Refining an antibody Fv against a putative pterin-4-alpha-carbinolamine dehydratase

How can an antibody grip a surface on which acids, bases and nonpolar groups lie side by side? That was the problem posed by this site on a putative pterin-4-alpha-carbinolamine dehydratase from Actinomycetes. A charge that suits one neighbor may repel the next, and a polar group buried without a partner loses its water for little return. All structures and outcomes here come from computed predictions of the interface, not from measurements.

Target sequence, possibly one domain of the protein: MAESRTPLDDGTIQTRLDELPDWHGDRSGITRVVELPSFPEAIAVVDAVAQVAEEMDHHPDIDIRWRTLTFHNVTYTENAVTALDLELARRIDDVVARHSG

Starting Fv: VH: DVQLQESGPSLVKPSQTLSLTCSVTGDSVSRDMWSWIRKFPGNRLEYMGFVMEGDYTEYNPSLKSRISITRDTSKNQYYLDLNSVTTEDTATYYCANIQDGYWGQGTLVTVSA VL: DIVLTQSPATLSVTPGNSVSLSCRASQSVRIYLHWYQQKSHESPRLLIKYTYVRMSGIPSRFSGSGSGTDFTLSINSVETEDFGMYFCQQTDLLPYTFGGGTKLEIK

Folding the sequences together gives this model.
Amino acid sequence: MAESRTPLDDGTIQTRLDELPDWHGDRSGITRVVELPSFPEAIAVVDAVAQVAEEMDHHPDIDIRWRTLTFHNVTYTENAVTALDLELARRIDDVVARHSG
Amino acid sequence: DVQLQESGPSLVKPSQTLSLTCSVTGDSVSRDMWSWIRKFPGNRLEYMGFVMEGDYTEYNPSLKSRISITRDTSKNQYYLDLNSVTTEDTATYYCANIQDGYWGQGTLVTVSA
Amino acid sequence: DIVLTQSPATLSVTPGNSVSLSCRASQSVRIYLHWYQQKSHESPRLLIKYTYVRMSGIPSRFSGSGSGTDFTLSINSVETEDFGMYFCQQTDLLPYTFGGGTKLEIK
Repeated sequence: MAESRTPLDDGTIQTRLDELPDWHGDRSGITRVVELPSFPEAIAVVDAVAQVAEEMDHHPDIDIRWRTLTFHNVTYTENAVTALDLELARRIDDVVARHSG
Repeated sequence: DVQLQESGPSLVKPSQTLSLTCSVTGDSVSRDMWSWIRKFPGNRLEYMGFVMEGDYTEYNPSLKSRISITRDTSKNQYYLDLNSVTTEDTATYYCANIQDGYWGQGTLVTVSA
Repeated sequence: DIVLTQSPATLSVTPGNSVSLSCRASQSVRIYLHWYQQKSHESPRLLIKYTYVRMSGIPSRFSGSGSGTDFTLSINSVETEDFGMYFCQQTDLLPYTFGGGTKLEIK
């Protein structure tokens, strides 16, 4: 997994983001904003994402503002986006899809 | 489809209270955040405030104690009361759910003697 | 209050050309910056939410970018129905505020 923590350049990140159309950003971090129908549903998504993050040992920043969630992924030890951040984004998308129907 | 429609007087005299109603169809005012916004002559928009679940309100400090926003969940309506109006309160008033991007048609209220 | 400054105040463009509209915030609003279109005698129409998120039914020629204090609405290949007023709005800090608007008009 050492290679998965290697900083990616902006060109690689933008190519990978083509496959993650709900995510935006650059080398400094990638972000997705999602609204859920209610606050309890937003919290359920946060709980599910927490389990993914623990499994990966790689965690997003999560902002909870009522029923709006903001996920921000960056590898702080590298001060850059890495492959782990992109995989986390893919896993977060799966969680969101299952909870928003 | 969600629809919002403002109703109330189009003319109010200075020092009176401006009272408007927003009627909502296609969604419930018992949930979410319901706002009032106004547009002055010259295209300046001002966010006035909101009411939401639990009858929690937040108001623009510029309106201080002059404003009250309330709701009636049984009628699926929410209301604006703006006390002690002056000619500077002449504007087009919109009700809106800004979270989902639903706006009423707008109603022009003129304050004049 | 957070002041949103839009520039230019008026933008004249020939249909088919692309334009960029600027919104600058007096302090960071993070990603809580939204774009509206308002045509004469109509209510505002939400185009872009949270800097990037195009609302359902909004043509793909509209896109948003930026973060923090500097934000841009881009319109690729402007069409005649795009002319009107454009406002930015922030919802990061109460009271929520709007920019002064940019008028997009035909050249």

Numbering runs sequentially along each chain and follows no antibody scheme. Binder residues are marked VH or VL, and unmarked residues belong to the target.

The site lay mostly on strands bearing His24, Thr31, Val33, Glu35, Asp63, Arg65, Thr68 and Thr70, with Trp66 and Arg67 in a loop. In the starting model, VL covered the strands while VH reached the loop and Glu35. In each round, a script made replacements in the template, the best design so far, and the variant was compared with it.

Round 1. VL Tyr32Val + VL Thr91Val, when placed in the template, seemed unfavorable to predicted binding. In CDR-L1, VL Tyr32 had hydrogen-bonded to Asp63 and lain against Arg65, whereas the short valine only grazed Arg65. In CDR-L3, VL Val91 kept the backbone hydrogen bond to Arg65. Losing the ring was the likelier cost, although the replacements were not tested separately.

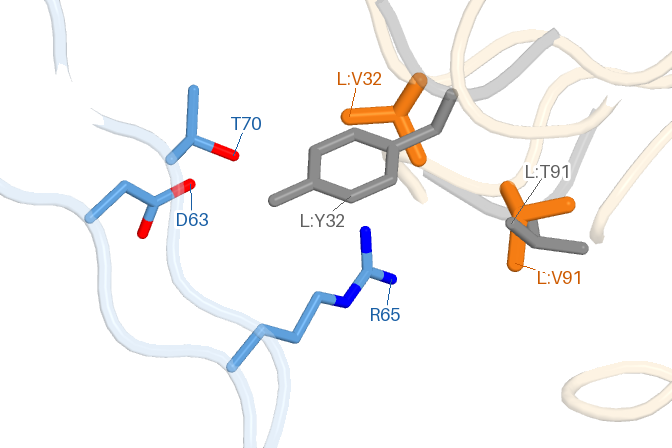
VL Tyr32Val + VL Thr91Val near Asp63, Arg65 and Thr70, with old side chains in gray, new ones in orange and target residues in blue. Throughout, dashed lines are the polar contacts of just the one model drawn; the discussion ignores those that don't recur across predictions.

Round 2. VL Asp92Glu, within CDR-L3, had a neutral influence on predicted binding. The aspartate had hardly reached Arg65, while the longer glutamate formed a salt bridge and a backbone hydrogen bond with it. An exposed ion pair competes with water and restrains flexible side chains, which may explain why the added contacts brought no clear gain. The template kept its aspartate.

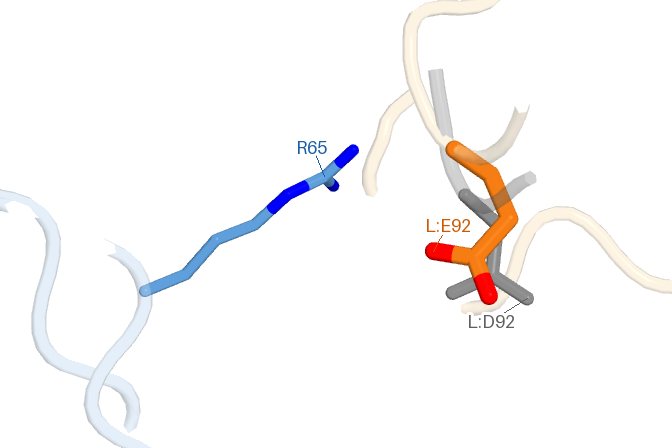
VL Asp92Glu beside Arg65.

Round 3. As a result of VH Gln99Arg, in CDR-H3, predicted affinity decreased. The glutamine had rested against Glu35 and hydrogen-bonded to it and to Thr68. Arginine might look like a natural partner for Glu35, but it lay against Trp66 instead, and VH Met33 lost its contact with that ring. New links from VL Tyr32 to Thr70 and from VL Asp92 to Arg65 did not compensate. The shorter, neutral amide apparently fitted better.

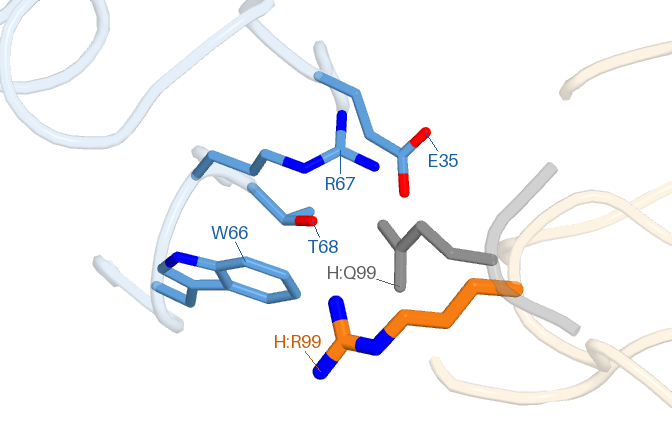
VH Gln99Arg among Glu35, Trp66, Arg67 and Thr68.

Round 4. The binder was modified through VL Arg30Leu + VL Tyr32Arg, and its predicted affinity fell. VL Arg30 had formed a salt bridge with Asp63 while sitting near the like charge of Arg65, and leucine made no lasting contact. VL Arg32 took over both the bridge and the repulsion, so the charge conflict merely moved, at the price of an aromatic ring. VL Asp92 gained a salt bridge to Arg65, but VH Gln99 and VL Tyr50 each lost some of their hold on Glu35.

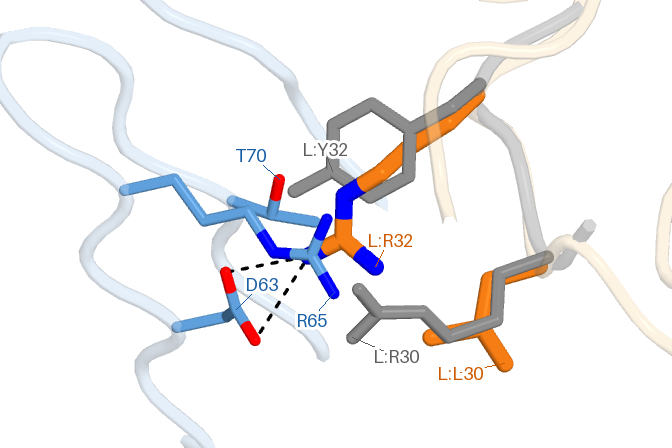
VL Arg30Leu + VL Tyr32Arg near Asp63, Arg65 and Thr70.

Round 5. VL Ile31Val, in CDR-L1, seemed inconsequential for predicted binding. Isoleucine had leaned on Val33, and the smaller valine leaned on Thr31 instead. Elsewhere, VL Tyr50 lost its hydrogen bond to Thr68, while VL Tyr32 bonded to Thr70 and VL Asp92 paired with Arg65. These exchanges apparently balanced, and the template was unchanged.

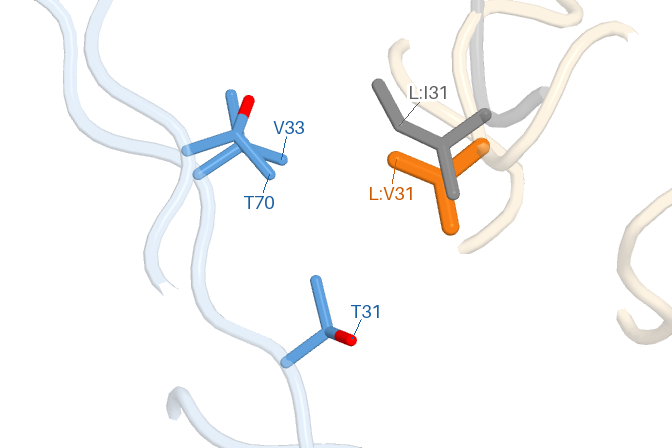
VL Ile31Val near Thr31, Val33 and Thr70.

Round 6. VL Ile31Thr + VL Tyr50Gln disfavored binding in the prediction. In CDR-L2, VL Tyr50 had spread across Val33, Glu35 and Thr68, hydrogen-bonding to the latter two. Glutamine kept only the Val33 contact and bonded to Thr70, while VL Thr31 let go of Val33 and merely brushed Thr31 and Thr70. Although VL gained contacts elsewhere, VH Met33 and VH Met52 left Trp66, and VH Asp32 lost its salt bridge to Arg67. This suggested that smaller side chains in VL could alter how the whole Fv sat.

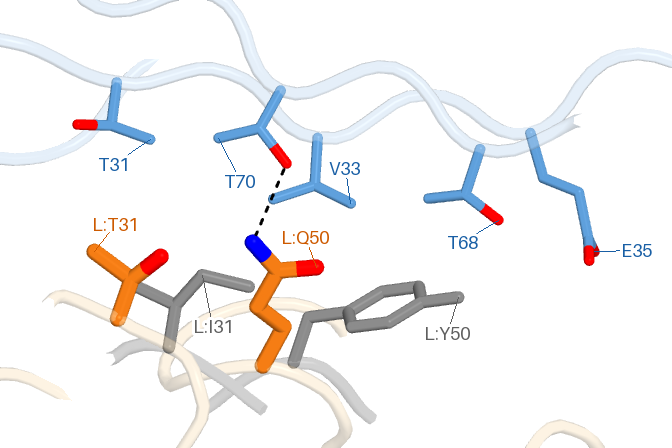
VL Ile31Thr + VL Tyr50Gln against Thr31, Val33, Glu35, Thr68 and Thr70.

Round 7. As a result of VH Arg31Ser + VH Asp100Ser + VL Lys49Asn + VL Tyr50Gln, predicted affinity decreased sharply. The variant could not be placed reliably on the target, so only the old contacts offered clues. VH Arg31 had made no stable contact, but VH Asp100 had paired with Arg67, despite lying near Glu35, and the framework residue VL Lys49 had paired with Glu35. Removing these charges along with the VL Tyr50 ring probably took away too much support at once.

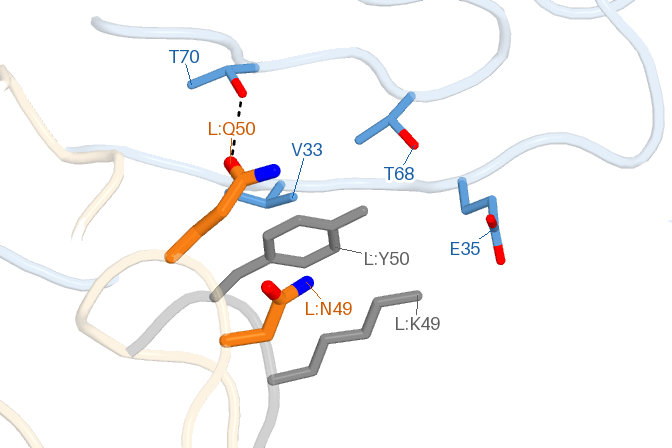
The VL Lys49Asn and VL Tyr50Gln replacements near Val33, Glu35, Thr68 and Thr70.

Round 8. The binder was modified through VL Tyr50Phe + VL Tyr52Phe, and its predicted affinity held steady. Each replacement removed only a hydroxyl from CDR-L2. VL Phe50 still covered Val33, Glu35 and Thr68, though without hydrogen bonds, and VL Phe52 still met His24. VH lost some contact with Trp66 and Glu35, while VL Asp92 paired with Arg65. The rings appeared to matter more than their hydroxyls, but with no clear gain the tyrosines stayed.

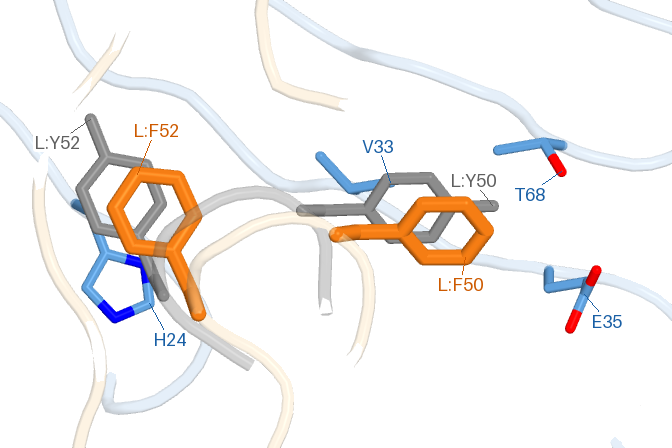
VL Tyr50Phe + VL Tyr52Phe against His24, Val33, Glu35 and Thr68.

Round 9. VL Arg30Met + VL Tyr50Gly seemed strongly unfavorable to predicted binding. No dependable model of the complex emerged. Methionine could not reproduce the salt bridge to Asp63, and glycine left no side chain to cover Val33, Glu35 and Thr68. The missing ring was a plausible cause, though this pair could not establish it.

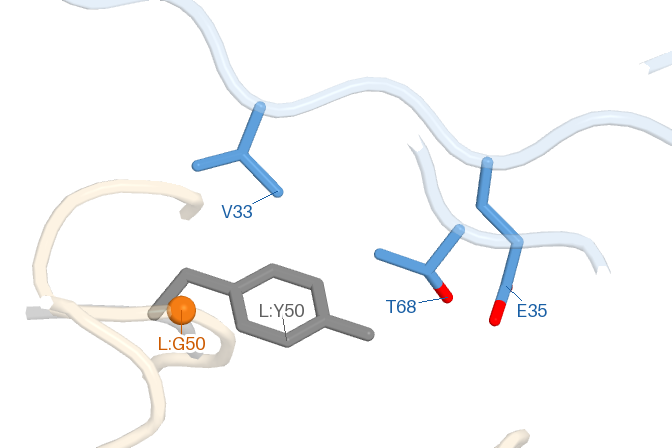
The VL Tyr50Gly replacement near Val33, Glu35 and Thr68.

Round 10. VL Tyr52Trp, within CDR-L2, favored predicted binding. Tyrosine had lain against His24 alone, whereas the broader indole kept that contact and extended over Thr31 and Val33. Since phenylalanine had been tolerated here, the gain probably came from covering more of the neighboring nonpolar surface with a rigid ring. This variant became the template.

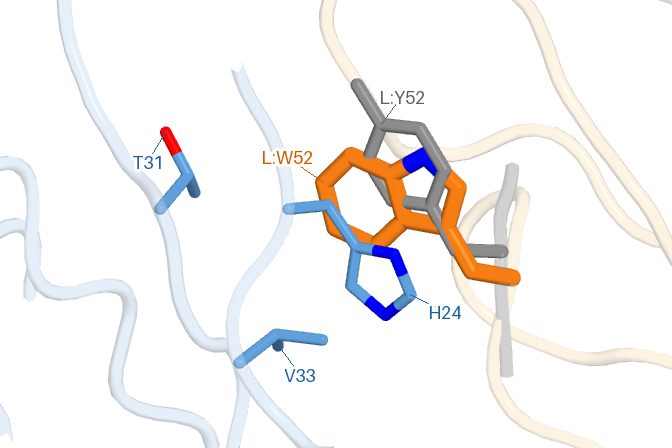
VL Tyr52Trp against His24, Thr31 and Val33.

Round 11. As a result of VL Ile31Leu + VL Tyr32Asn + VL Trp52Ser + VL Asp92Asn, predicted affinity decreased steeply. The binding arrangement became too uncertain to read. In the template, VL Ile31 had touched Val33, VL Tyr32 had engaged Asp63 and Arg65, VL Trp52 had covered the patch around His24, and VL Asp92 had made a backbone hydrogen bond to Arg65. Exchanging both rings for small polar groups probably hurt, but no single replacement could be blamed.

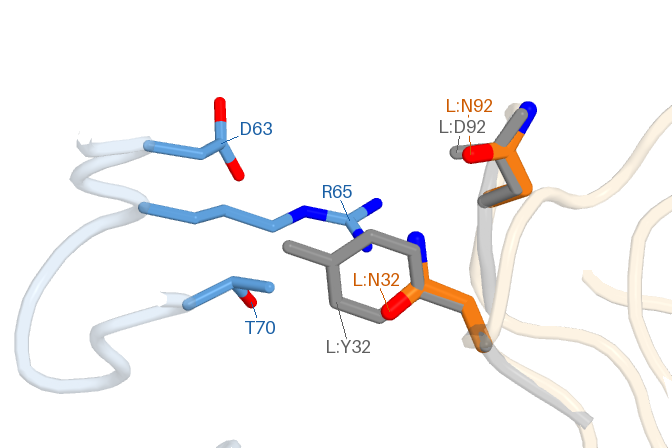
The VL Tyr32Asn and VL Asp92Asn replacements near Asp63, Arg65 and Thr70, with the variant laid onto the template's pose.

Round 12. The binder was modified through VL Ile31His, and its predicted affinity stayed about level. Histidine preserved the contact with Val33 and also rested against Thr70, forming a hydrogen bond with it. An imidazole suits a spot where methyl groups adjoin a hydroxyl, but the cost of shedding its water may have offset the new bond. The replacement was not adopted in this round.

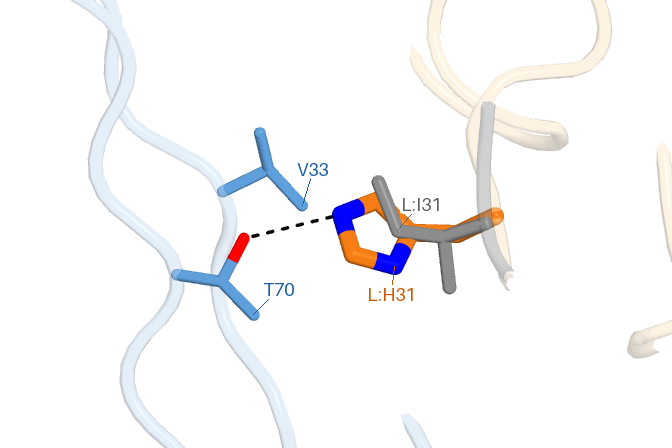
VL Ile31His beside Val33 and Thr70.

Round 13. VL Ile31His + VL Tyr32Trp, when placed in the template, seemed favorable to predicted binding. VL His31 again engaged Val33 and Thr70. VL Trp32 gave up the tyrosine's hydrogen bond to Asp63 but lay against both Arg65 and Thr68, and VL Asp92 formed a salt bridge with Arg65. Because histidine alone had been neutral, tryptophan evidently made the difference, at least in its company. An indole offers a broad, electron-rich face to an arginine, which the valine, arginine and asparagine tried here earlier could not. Both replacements entered the template.

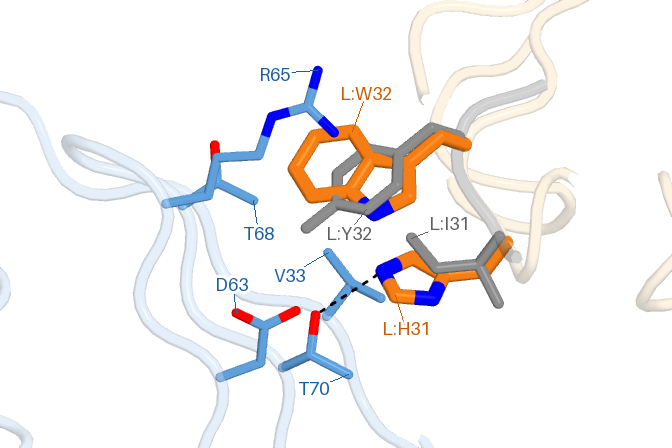
VL Ile31His + VL Tyr32Trp among Val33, Asp63, Arg65, Thr68 and Thr70.

Round 14. VH Asp32Asn + VL Arg30Lys + VL His31Leu + VL Thr91Ser disfavored predicted binding. In CDR-H1, VH Asn32 stayed against Trp66 but reduced the salt bridge with Arg67 to a hydrogen bond. VL Lys30 lost the bridge to Asp63 while remaining near the positive Arg65. VL Leu31 gave up Thr70 and only skimmed Thr31 and Val33, and VL Ser91 lost the backbone bond to Arg65. Several modest losses may have added up, and their shares could not be separated.

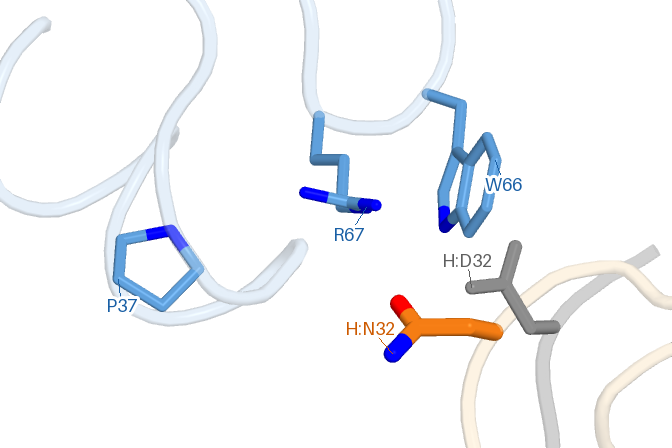
The VH Asp32Asn replacement near Pro37, Trp66 and Arg67.

Round 15. As a result of VL Tyr50Thr, predicted affinity decreased. Threonine still touched Val33 but lost the contact with Thr68 and the hydrogen bonds to Glu35 and Thr68. VL Trp52 picked up contact with Val33, while VL Asp92 lost its salt bridge. This lone replacement, read beside the tolerated phenylalanine, supported the inference that the position needed a ring's size and reach more than a hydroxyl.

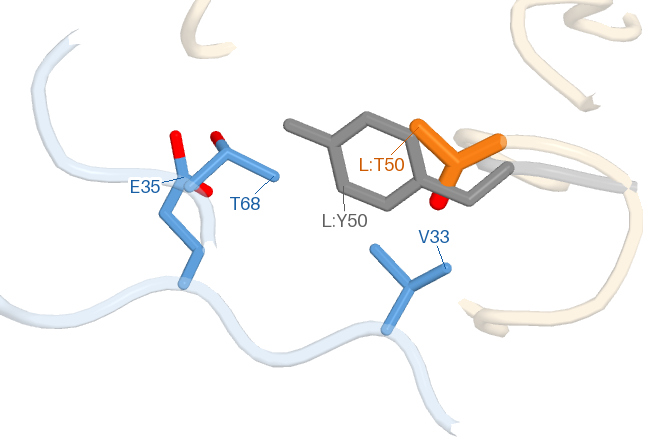
VL Tyr50Thr near Val33, Glu35 and Thr68.

Round 16. The binder was modified through VL Tyr50Glu + VL Val53Ile + VL Asp92Pro + VL Tyr96Glu, and its predicted affinity fell markedly. The modelling yielded no trustworthy complex. VL Glu50 replaced the ring with an acid where it would probably face Glu35, and VL Pro92 removed a charged partner of Arg65 while constraining the backbone. VL Val53 and VL Tyr96 had made only glancing contacts, with Val33 and Arg65 respectively, so the other two replacements were the likelier causes.

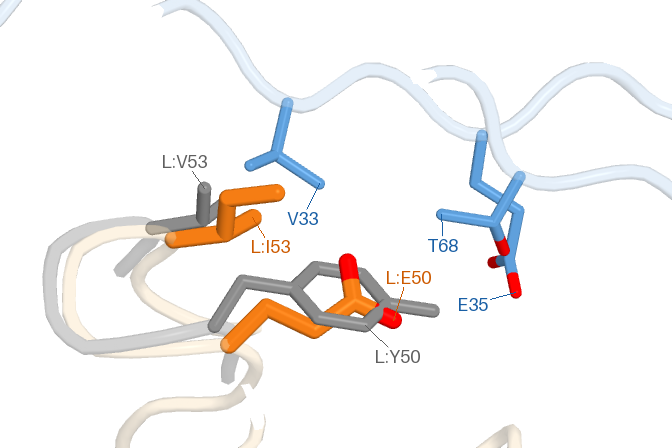
The VL Tyr50Glu and VL Val53Ile replacements near Val33, Glu35 and Thr68.

Round 17. VH Asp55Gly + VL Arg30Ile + VL Val53Ile + VL Leu93Gly seemed favorable to predicted binding. VL Ile30 surrendered the salt bridge to Asp63 but escaped the repulsion from Arg65, which it scarcely touched. In CDR-L2, VL Ile53 settled against Val33, which valine had only brushed. VL Thr91 lost its backbone bond to Arg65. Neither glycine position had steady target contact before or after, so contacts did not explain any part they played. Charge relief and closer nonpolar fit were plausible contributors, but neither was isolated, and earlier combinations with an uncharged VL residue 30 or with VL Ile53 had fared poorly. All four replacements entered the template.

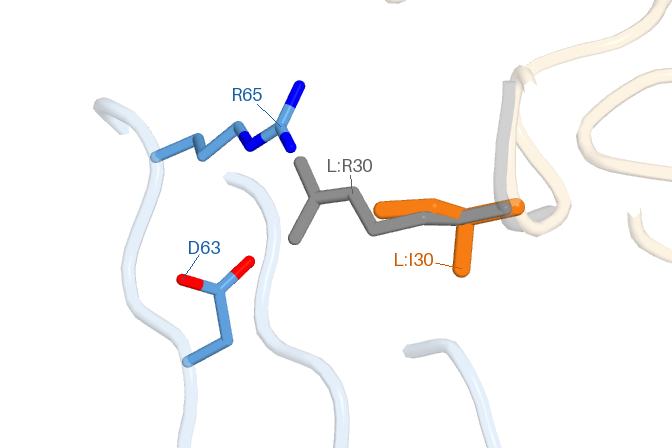
The VL Arg30Ile replacement near Asp63 and Arg65.

Round 18. VL Lys49Gln, in the framework next to CDR-L2, disfavored predicted binding. Lysine had formed a salt bridge with Glu35, whereas glutamine offered only a hydrogen bond, and VL Tyr50 lost its close fit against that glutamate. With VH Asp100 also near Glu35, the positive charge may have eased the meeting of the two acids. The template kept its lysine.

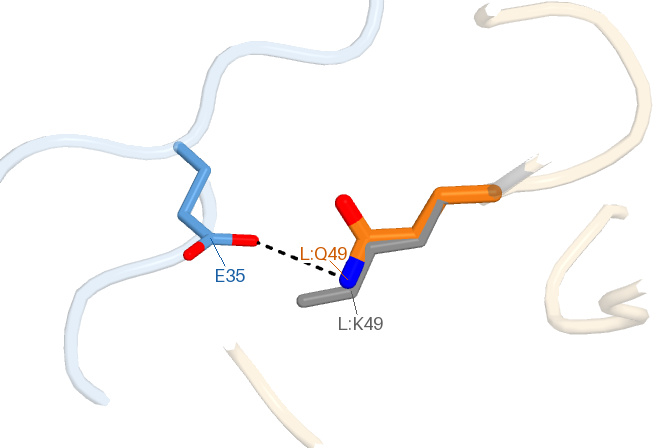
VL Lys49Gln beside Glu35.

The best design overall was the template from round 17. It carried VH Asp55Gly + VL Arg30Ile + VL Ile31His + VL Tyr32Trp + VL Tyr52Trp + VL Val53Ile + VL Leu93Gly. Its interface was modelled with confidence, and its predicted binding was far better than that of the starting Fv.

Final Fv: VH: DVQLQESGPSLVKPSQTLSLTCSVTGDSVSRDMWSWIRKFPGNRLEYMGFVMEGGYTEYNPSLKSRISITRDTSKNQYYLDLNSVTTEDTATYYCANIQDGYWGQGTLVTVSA VL: DIVLTQSPATLSVTPGNSVSLSCRASQSVIHWLHWYQQKSHESPRLLIKYTWIRMSGIPSRFSGSGSGTDFTLSINSVETEDFGMYFCQQTDGLPYTFGGGTKLEIK

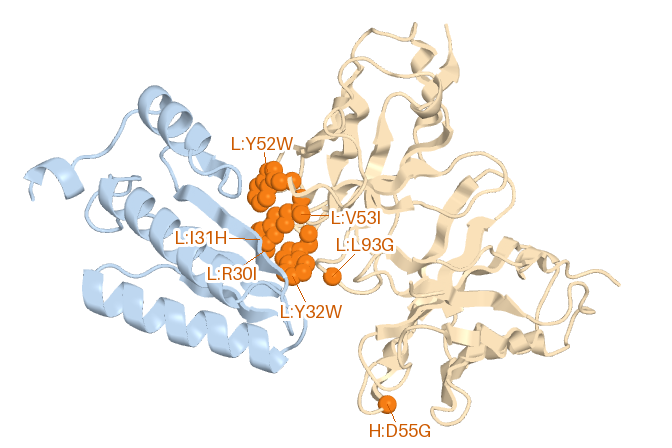
The whole final complex, with the target in pale blue, the binder in pale orange and side chains that differ from the start as orange spheres.

Against this target, the predictions favored broad aromatic coverage of the strands. That meant tyrosine or phenylalanine at VL 50 over Val33, Glu35 and Thr68, tryptophan at VL 52 against His24 and Thr31, and tryptophan at VL 32 against Arg65 and Thr68. VL 31 accepted isoleucine, valine or histidine, and VL Ile53 added contact with Val33, although its own contribution was unproven.

Around those rings, the predictions favored a positive VL Lys49 and a neutral VH Gln99 at Glu35. The best model also set VH Asp32 and VH Asp100 against Arg67, VL Asp92 against Arg65, and VH Met33 and VH Met52 against Trp66, though most of these were never tested alone. The changes to avoid, by these predictions, were trading the rings for small or charged side chains, neutralizing VL Lys49 and putting arginine at VH 99. Polar links to Asp63 appeared dispensable, and an extra salt bridge or hydrogen bond did not by itself ensure better predicted binding.